Sequential mutation of a minibinder against CoA pyrophosphatase

The target was CoA pyrophosphatase from Pseudomonadota: MVRGDAHMPAAVLVPLVLRDDAASVLLTRRTDHLHHHPGQISFPGGRVEKGDASPVATALRETQEEIGLGADRVELIGALPDYFTGTGFRVTPVVGLVHPPFELTLDTFEVAEAFEVPLSHFLDPANHLRHSLEIEGRTRHFHAMPYGDYYIWGATAGMLMSLYRVMTEVDPVRS

The starting design was a 68-residue minibinder: MRQVLAFLASFYSRASSSTKREVIAILKLIARLFRRSRSFYKRINGDASDDEFEEFYRELLELIREFQ

Co-folded model of the target and the binder:
Amino acid sequence: MVRGDAHMPAAVLVPLVLRDDAASVLLTRRTDHLHHHPGQISFPGGRVEKGDASPVATALRETQEEIGLGADRVELIGALPDYFTGTGFRVTPVVGLVHPPFELTLDTFEVAEAFEVPLSHFLDPANHLRHSLEIEGRTRHFHAMPYGDYYIWGATAGMLMSLYRVMTEVDPVRS
Amino acid sequence: MRQVLAFLASFYSRASSSTKREVIAILKLIARLFRRSRSFYKRINGDASDDEFEEFYRELLELIREFQ
């Protein structure tokens, strides 16, 4: 790893699950025994590796590894703008539709659970909290979108805000 | 991606009123992402030609118009 690099490339899958009565977002929770970010809510994903042909390949590979959801179950529909984390990553959020039925096989060493949150929860601005935190004497702002006992914040909430902004643009689609 | 519009149209026809609104929002999302990332869409559709890209986009816009 070369020190001083501005941002390390990463990718996540933003999985939109289309169920008969609602659309939802599929998310993961990290296991509690992990040293960094125990119990944190995130999209399936990770760092771009040497063998990945694209950020799409990264997102799909990591999704298969973490939750056992195969690329054949995912209909890719596009990518949100890159998200730059405070921890030095440049994340490409790849949006995909997931069609039930499907089965998951979690990597239980890294992933404690996978769960779904209604898309409507993230599209309701009443659920978009903005917080601040002091880090090394500096004020940092971040979004949070709590859902029941799940505290969705940080980069995950930031990318969900990006999804919300794109989905709720009033601008007419230009030809 | 060739089947995504047919799937969403079918899903729309059987969905509740609130879910119908979500389908429209997803169609608009696809259109907005499509406009922003033309090369991404061409790659995921097997390096689709510019003509195939434009045909898909026109079909997508027509579906949005029909459902609104």
């Amino acid at each position: 790893m070369v020190r001083g690099d501005a941002h390390m490339p990463a990718a996540v899958l933003v999985p939109l699950v289309l169920r008969d009565d609602a659309a939802s977002v599929l998310l993961t929770r990290r296991t509690d025994h992990l040293h960094h970010h125990p119990g944190q809510i995130s999209f399936p994903g990770g760092r771009v590796e040497k063998g990945d042909a694209s950020p799409v390949a990264t997102a799909l590979r990591e999704t298969q590894e973490e939750i056992g959801l195969g690329a054949d179950r995912v209909e890719l529909i596009g990518a949100l703008p890159d998200y730059f984390t405070g921890t030095g990553f440049r994340v490409t959020p790849v949006v995909g539709l997931v069609h039930p039925p499907f089965e998951l096989t979690l990597d239980t060493f890294e992933v404690a659970e996978a769960f779904e949150v209604p898309l409507s929860h993230f599209l309701d601005p009443a659920n978009h909290l903005r917080h601040s935190l002091e880090i090394e004497g500096r004020t940092r702002h971040f979004h949070a979108m709590p859902y029941g006992d799940y505290y969705i914040w940080g980069a995950t909430a930031g990318m969900l805000m990006s999804l919300y902004r794109v989905m709720t643009e009033v601008d007419p689609v230009r030809s | 991606m060739r089947q995504v519009l047919a799937f969403l149209a079918s899903f729309y026809s059987r969905a509740s009123s609130s879910t119908k609104r979500e389908v429209i929002a997803i169609l608009k999302l696809i259109a907005r992402l499509f406009r922003r990332s033309r090369s991404f869409y061409k790659r995921i559709n097997g390096d689709a030609s510019d003509d195939e890209f434009e045909e898909f986009y026109r079909e997508l816009l027509e579906l949005i118009r029909e459902f609104q």

All structures and binding effects described here were computed, and none was measured experimentally.

Step 1 changed the starting design, the first template, by I to L at position 30, I to A at position 44 and Y to F at position 57. The variant was predicted to be a worse binder and was dropped. Binder L30 still lay against target I77, and position 57 had no steady target contact, but A44 only grazed target L76, where isoleucine had packed. No single mutation could be blamed.

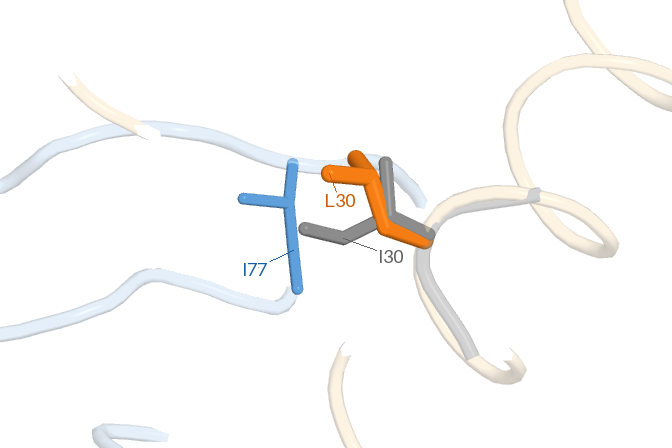
I to L at position 30 beside target I77, with the old side chain gray, the new one orange and the target blue. Only one of the repeated predictions is pictured each time, with dashes for its possible hydrogen bonds; the discussion ignores those that don't recur across predictions.

Step 2, I to A at position 26, was expected to lose much affinity and was discarded. In helix 2, binder I26 had brushed target L18, A23, L97 and M167, whereas alanine made no lasting contact and the binder shifted. The isoleucine probably filled a hydrophobic space that helped seat the helix.

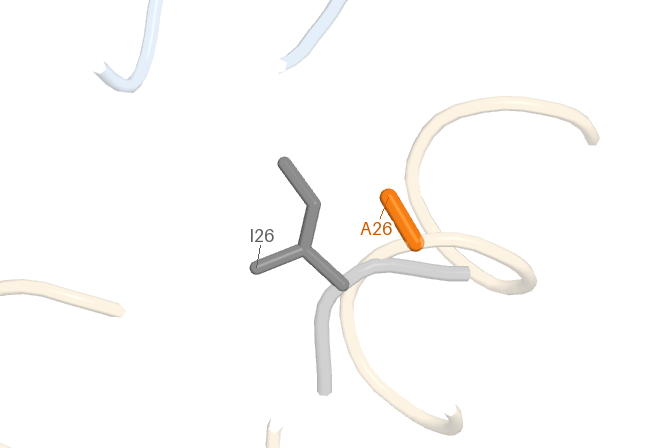
I to A at position 26, with the old binder superimposed on the new pose.

Step 3 introduced R to N at position 32. The model indicated a stronger interface, and this variant became the template. Binder R32, in helix 2, had hydrogen bonded to the backbone of target V166, M167 and E169. Asparagine bonded to the backbone of target V166 and V170, while binder K28 and A31 settled against target P172. The shorter side chain may have let this target loop approach more closely.

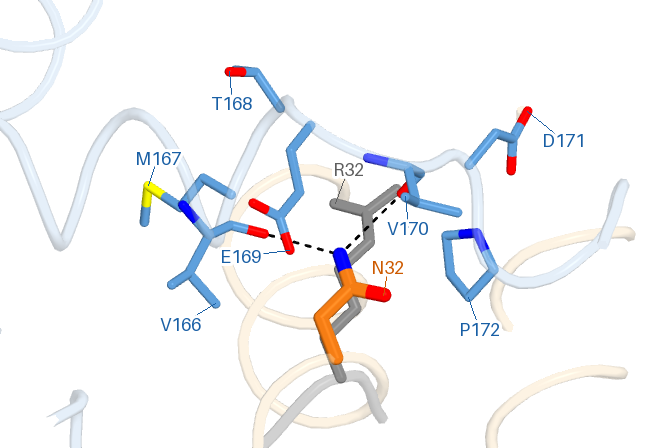
R to N at position 32, with target residues V166 to P172.

Step 4 combined F to N at position 11, T to K at position 19 and A to W at position 31. Their effect was to reduce predicted binding, so the template stood. Binder F11, in helix 1, had covered target L18, R19 and D20, but asparagine scarcely reached D20. Binder K19 lacked the threonine's hydrogen bond to the target D21 backbone, and W31 stayed on target P172. Lost aromatic packing was one plausible cause.

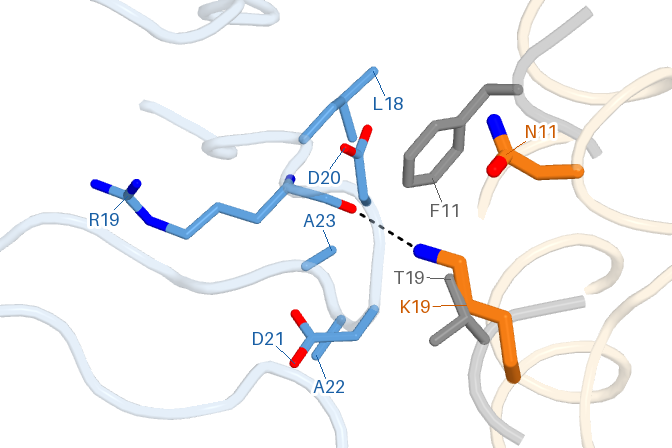
T to K at position 19 and F to N at position 11, with target L18 to A23.

Step 5 made F to E at position 7, L to A at position 33 and I to E at position 44. With these mutations, recognition was expected to continue about unaltered, and the template was kept. Binder E7 traded packing against target L18 and H99 for a like charge near target E75. Binder A33 gave up most of the leucine's contacts, and E44 left target L76. These losses did not explain the tolerance, although new packing of binder I26 on target L16 and binder L29 on target V95 may have compensated.

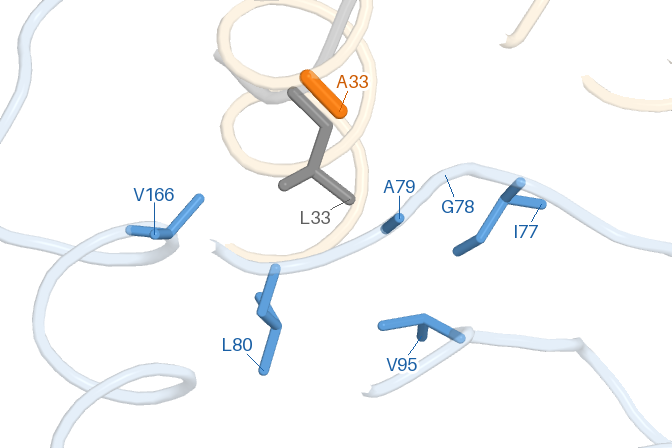
L to A at position 33, with target I77 to L80, V95 and V166.

Step 6 was Y to L at position 12. Computed affinity appeared far lower than the template's, and the mutation was rejected. Neither residue steadily touched the target, so direct contacts offered no explanation. The tyrosine may have supported the binder's own fold from helix 1.

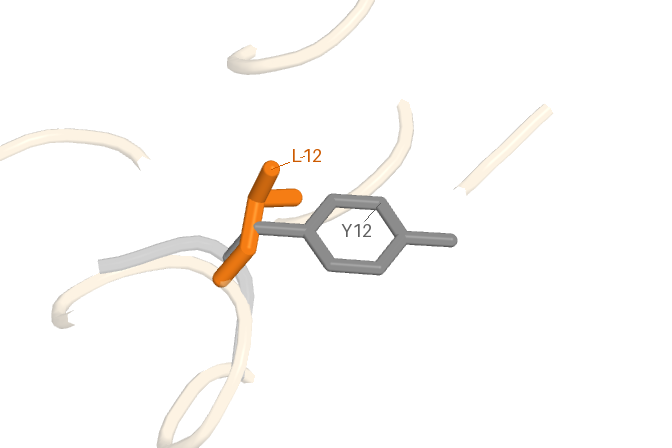
Y to L at position 12, with no target residue near enough to draw.

Step 7 joined E to D at position 22, K to I at position 28 and L to V at position 61. The variant was predicted to bind about as well as the template and was not adopted. Binder D22 preserved the hydrogen bond to the target A23 backbone, suggesting that a shorter acid sufficed. Binder I28 added contact with target M167, while V61 kept target V173 but lost P172.

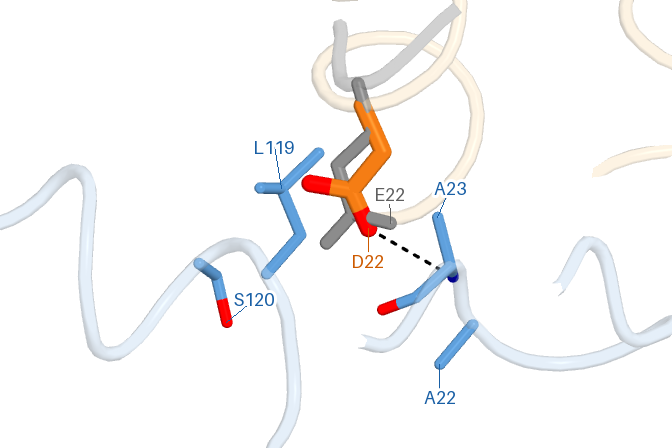
E to D at position 22, with target A22, A23, L119 and S120.

Step 8, L to F at position 33, was expected to lose affinity and was set aside. The ring retained the leucine's contacts with target G78, A79, L80, V95 and V166 and also reached I77. Wider contact thus brought no benefit, perhaps because a rigid aromatic group fitted poorly between helix 2 and the target strand.

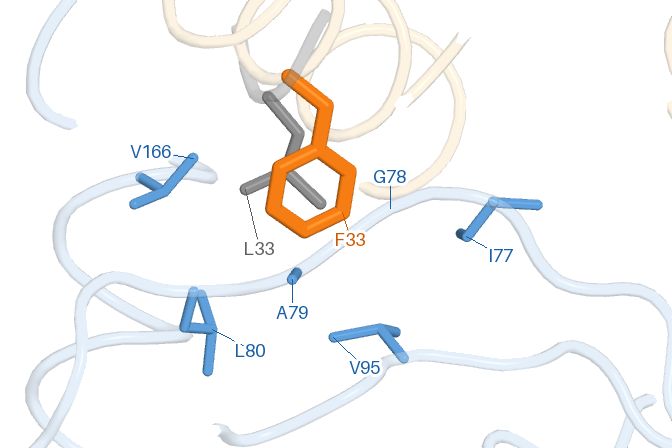
L to F at position 33, with target I77 to L80, V95 and V166.

Step 9 comprised F to Y at position 7, T to V at position 19 and E to D at position 22. According to the model they strengthened the interface, and all entered the template. Binder Y7 and D22 kept their predecessors' contacts. Binder V19 gave up a backbone hydrogen bond but rested against target A22 as well as D21. Nonpolar packing may have suited that turn of the target, although no mutation was tested alone.

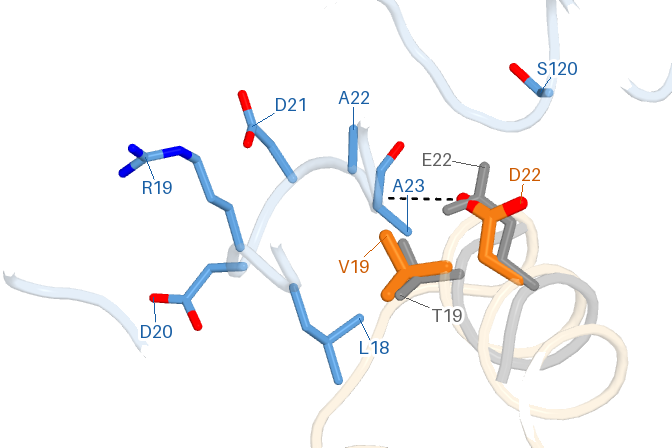
E to D at position 22 and T to V at position 19, with target L18 to A23 and S120.

Step 10 was Y to M at position 41. It did essentially nothing to predicted binding, and the tyrosine stayed. Either side chain reached target I77 from helix 3, which suggested that this contact needed hydrophobic surface but no aromatic ring.

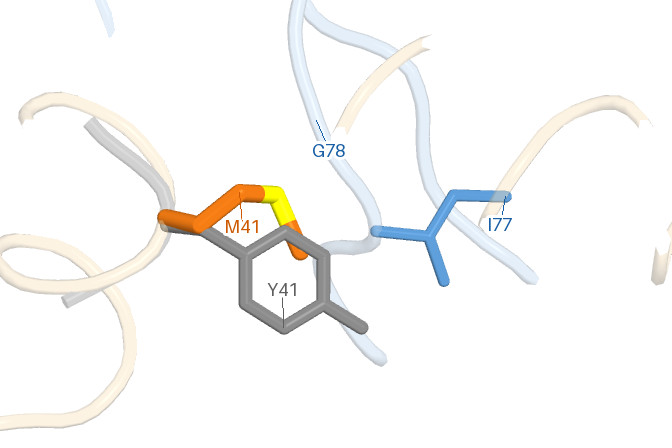
Y to M at position 41, with target I77 and G78.

Step 11 made F to L at position 11, I to L at position 30 and L to D at position 33. With these in place, recognition was predicted to deteriorate sharply, and none was kept. Binder L11 only skimmed target R19 and D20, while L30 remained on target I77. Binder D33 lost the packing against target L80, V95 and V166. Because alanine had been tolerated there in step 5, a charge beside this nonpolar patch seemed a likelier liability than small size, possibly compounded by removal of binder F11.

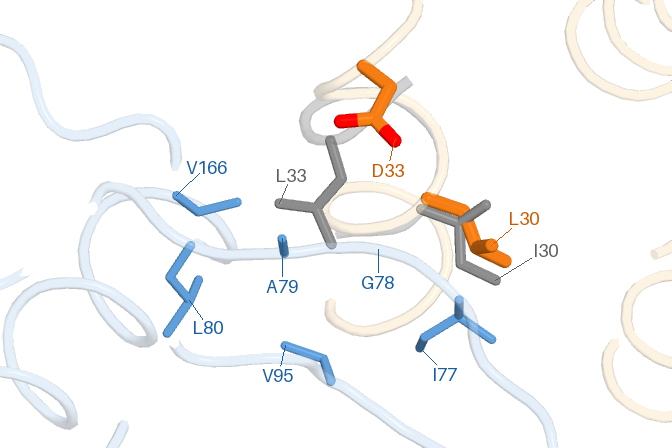
L to D at position 33 and I to L at position 30, with target I77 to L80, V95 and V166.

Step 12 was L to T at position 33. Modelled affinity appeared higher, and the variant became the template. Binder T33 sat against target G78 and hydrogen bonded to the backbone of target A79, while binder L29 gained packing against target I77 and V95. A compact, uncharged side chain apparently could satisfy the target backbone while its neighbor covered the hydrophobic surface.

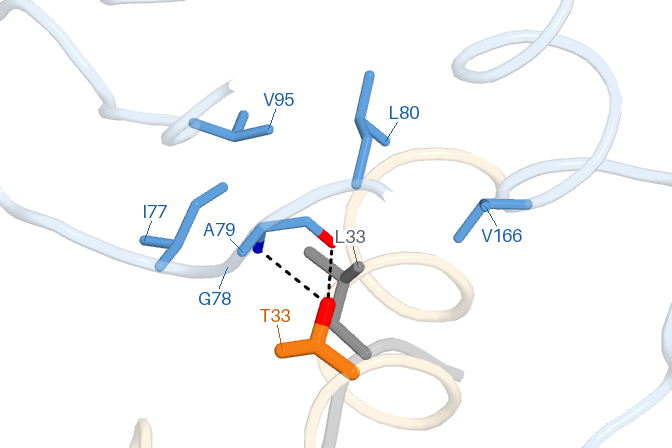
L to T at position 33, with target I77 to L80, V95 and V166.

Step 13 introduced R to N at position 65, in helix 4. The variant was predicted to be about as good a binder as the template, which was retained. Asparagine lost the arginine's contact with target V173, while binder N32 gained a hydrogen bond to target E169. The lost contact was presumably minor or offset.

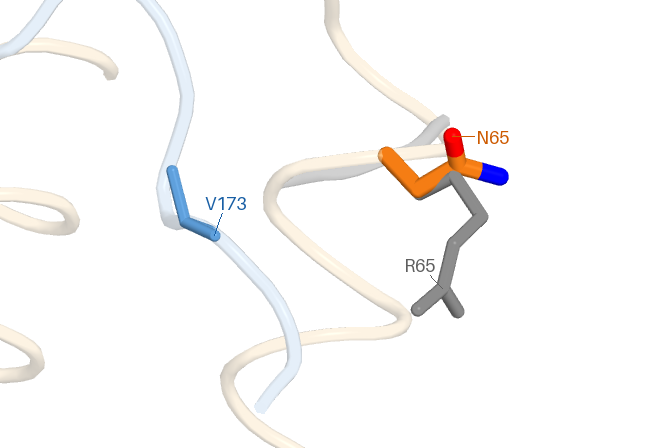
R to N at position 65, with target V173.

Step 14 combined I to F at position 26, R to L at position 36 and I to L at position 64. The variant was expected to lose a great deal of affinity and was dropped. Binder F26 reached target L16, A23, L97, L119 and M167, and the pose moved, possibly to accommodate the ring. Binder L36 lost the arginine's hydrogen bond to the target A79 backbone and its packing on P81, and binder L64 left target V173. Any of these could have contributed.

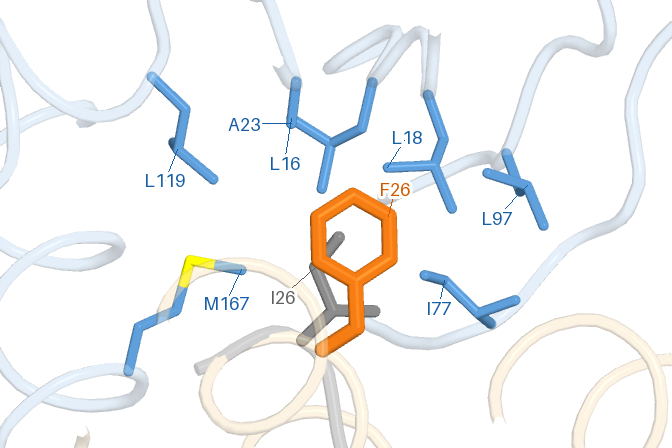
I to F at position 26, with target L16, L18, A23, I77, L97, L119 and M167.

Step 15 comprised Q to E at position 3, K to R at position 28 and G to P at position 46. The model indicated a much weaker interface, so the template stood. Binder R28 abandoned target P172 for hydrogen bonds to the backbone of target M167 and E169, and the binder was displaced. Positions 3 and 46 made no steady target contact, although proline may have strained a binder loop that relied on glycine's flexibility.

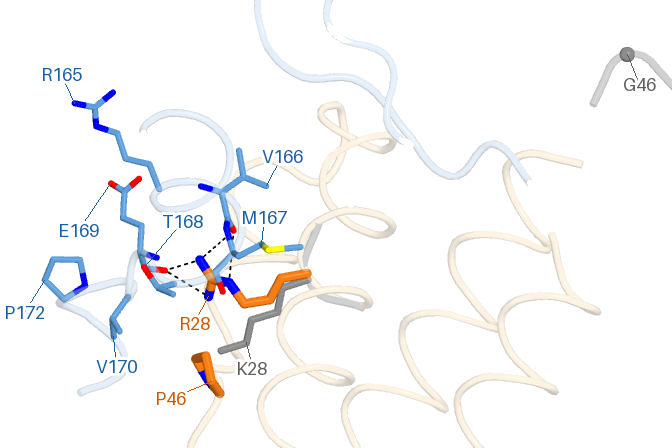
K to R at position 28 and G to P at position 46, with target R165 to V170 and P172.

Step 16 joined A to N at position 25, A to S at position 31 and R to K at position 65. Their effect was to reduce predicted binding greatly, and they were discarded. Binder N25 placed a polar amide against target L123 and M167, binder S31 and K65 lost target P172 and V173 respectively, and the pose changed. Polar groups probably suited the two alanine sites poorly, since losing the position 65 contact had been tolerated in step 13.

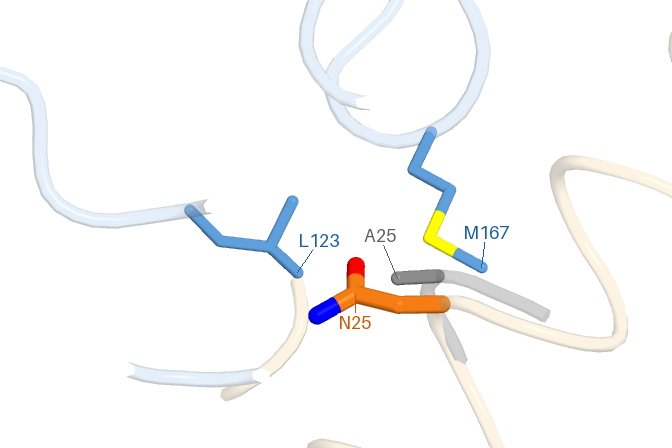
A to N at position 25, with target L123 and M167.

Step 17 was A to I at position 31. With this mutation, recognition was expected to deteriorate, and alanine was retained. Isoleucine still touched target P172, but neighboring binder N32 lost its hydrogen bond to the target V170 backbone. The added bulk may have held the target loop away.

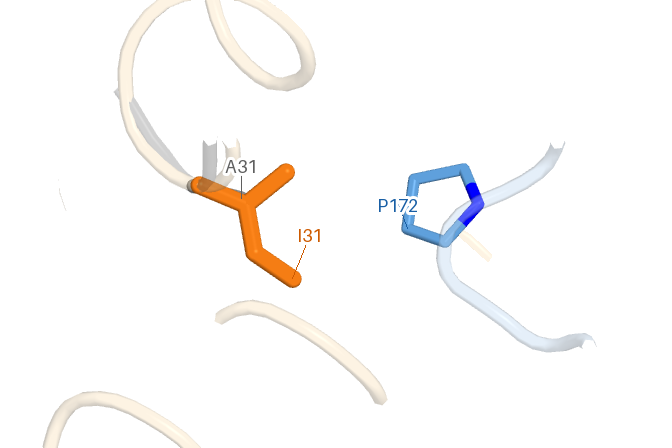
A to I at position 31, with target P172.

Step 18 made V to I at position 23, K to Q at position 42 and R to F at position 43. Computed affinity appeared higher, and all were carried forward. None of the replaced residues had steadily contacted the target. Binder I23 now reached target L18, and binder F43 lay against target S54 and V56, while Q42 stayed clear. The added hydrophobic packing probably helped, although the contributions were not separated.

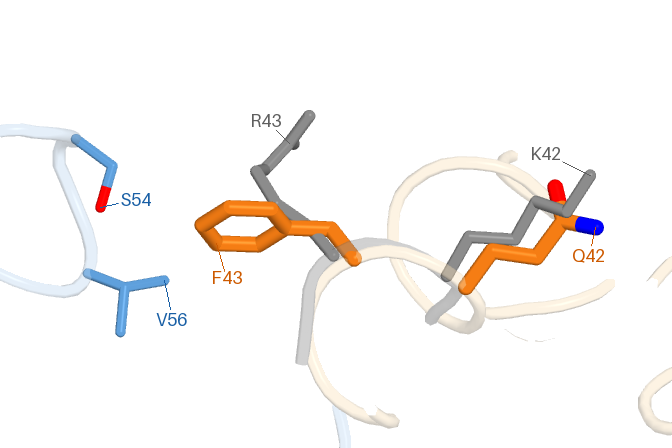
R to F at position 43 and K to Q at position 42, with target S54 and V56.

The best design carried the mutations of steps 3, 9, 12 and 18. Its interface was modelled with confidence, and it was predicted to bind far better than the starting design. Its sequence was: MRQVLAYLASFYSRASSSVKRDIIAILKLIANTFRRSRSFYQFINGDASDDEFEEFYRELLELIREFQ

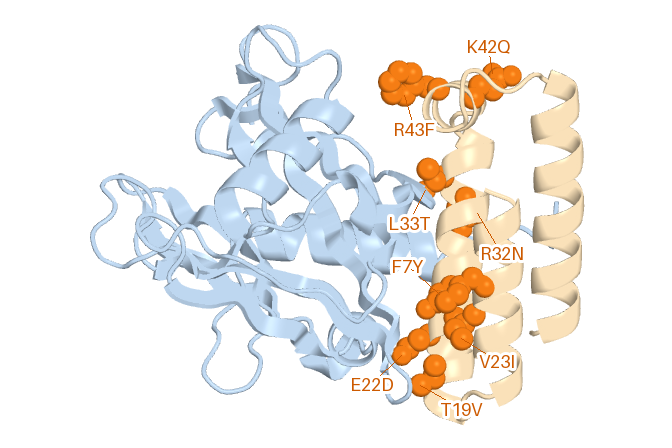
The final complex, with the target pale blue, the binder pale orange and side chains that differ from the start as orange spheres.

Overall, the predictions favored an interface centered on binder helix 2. There, hydrophobic L29 covered target I77, V95, L163, V166 and M167, while compact, neutral N32 and T33 hydrogen bonded to the target backbone. Isoleucine was preferred at binder position 26 and alanine at 31, and more tentatively alanine at 25, while either acid served at 22. On the flanks, combined mutations pointed toward an aromatic binder residue 11 over target L18 to D20, aliphatic residues at binder positions 19 and 23, and phenylalanine at 43 beside target V56. The predictions disfavored truncating binder I26, replacing Y12 with leucine, enlarging A31 and placing phenylalanine at 33. Less certainly, because other mutations accompanied them, they also disfavored an acid at 33, a ring at 26 and polar residues at 25 and 31.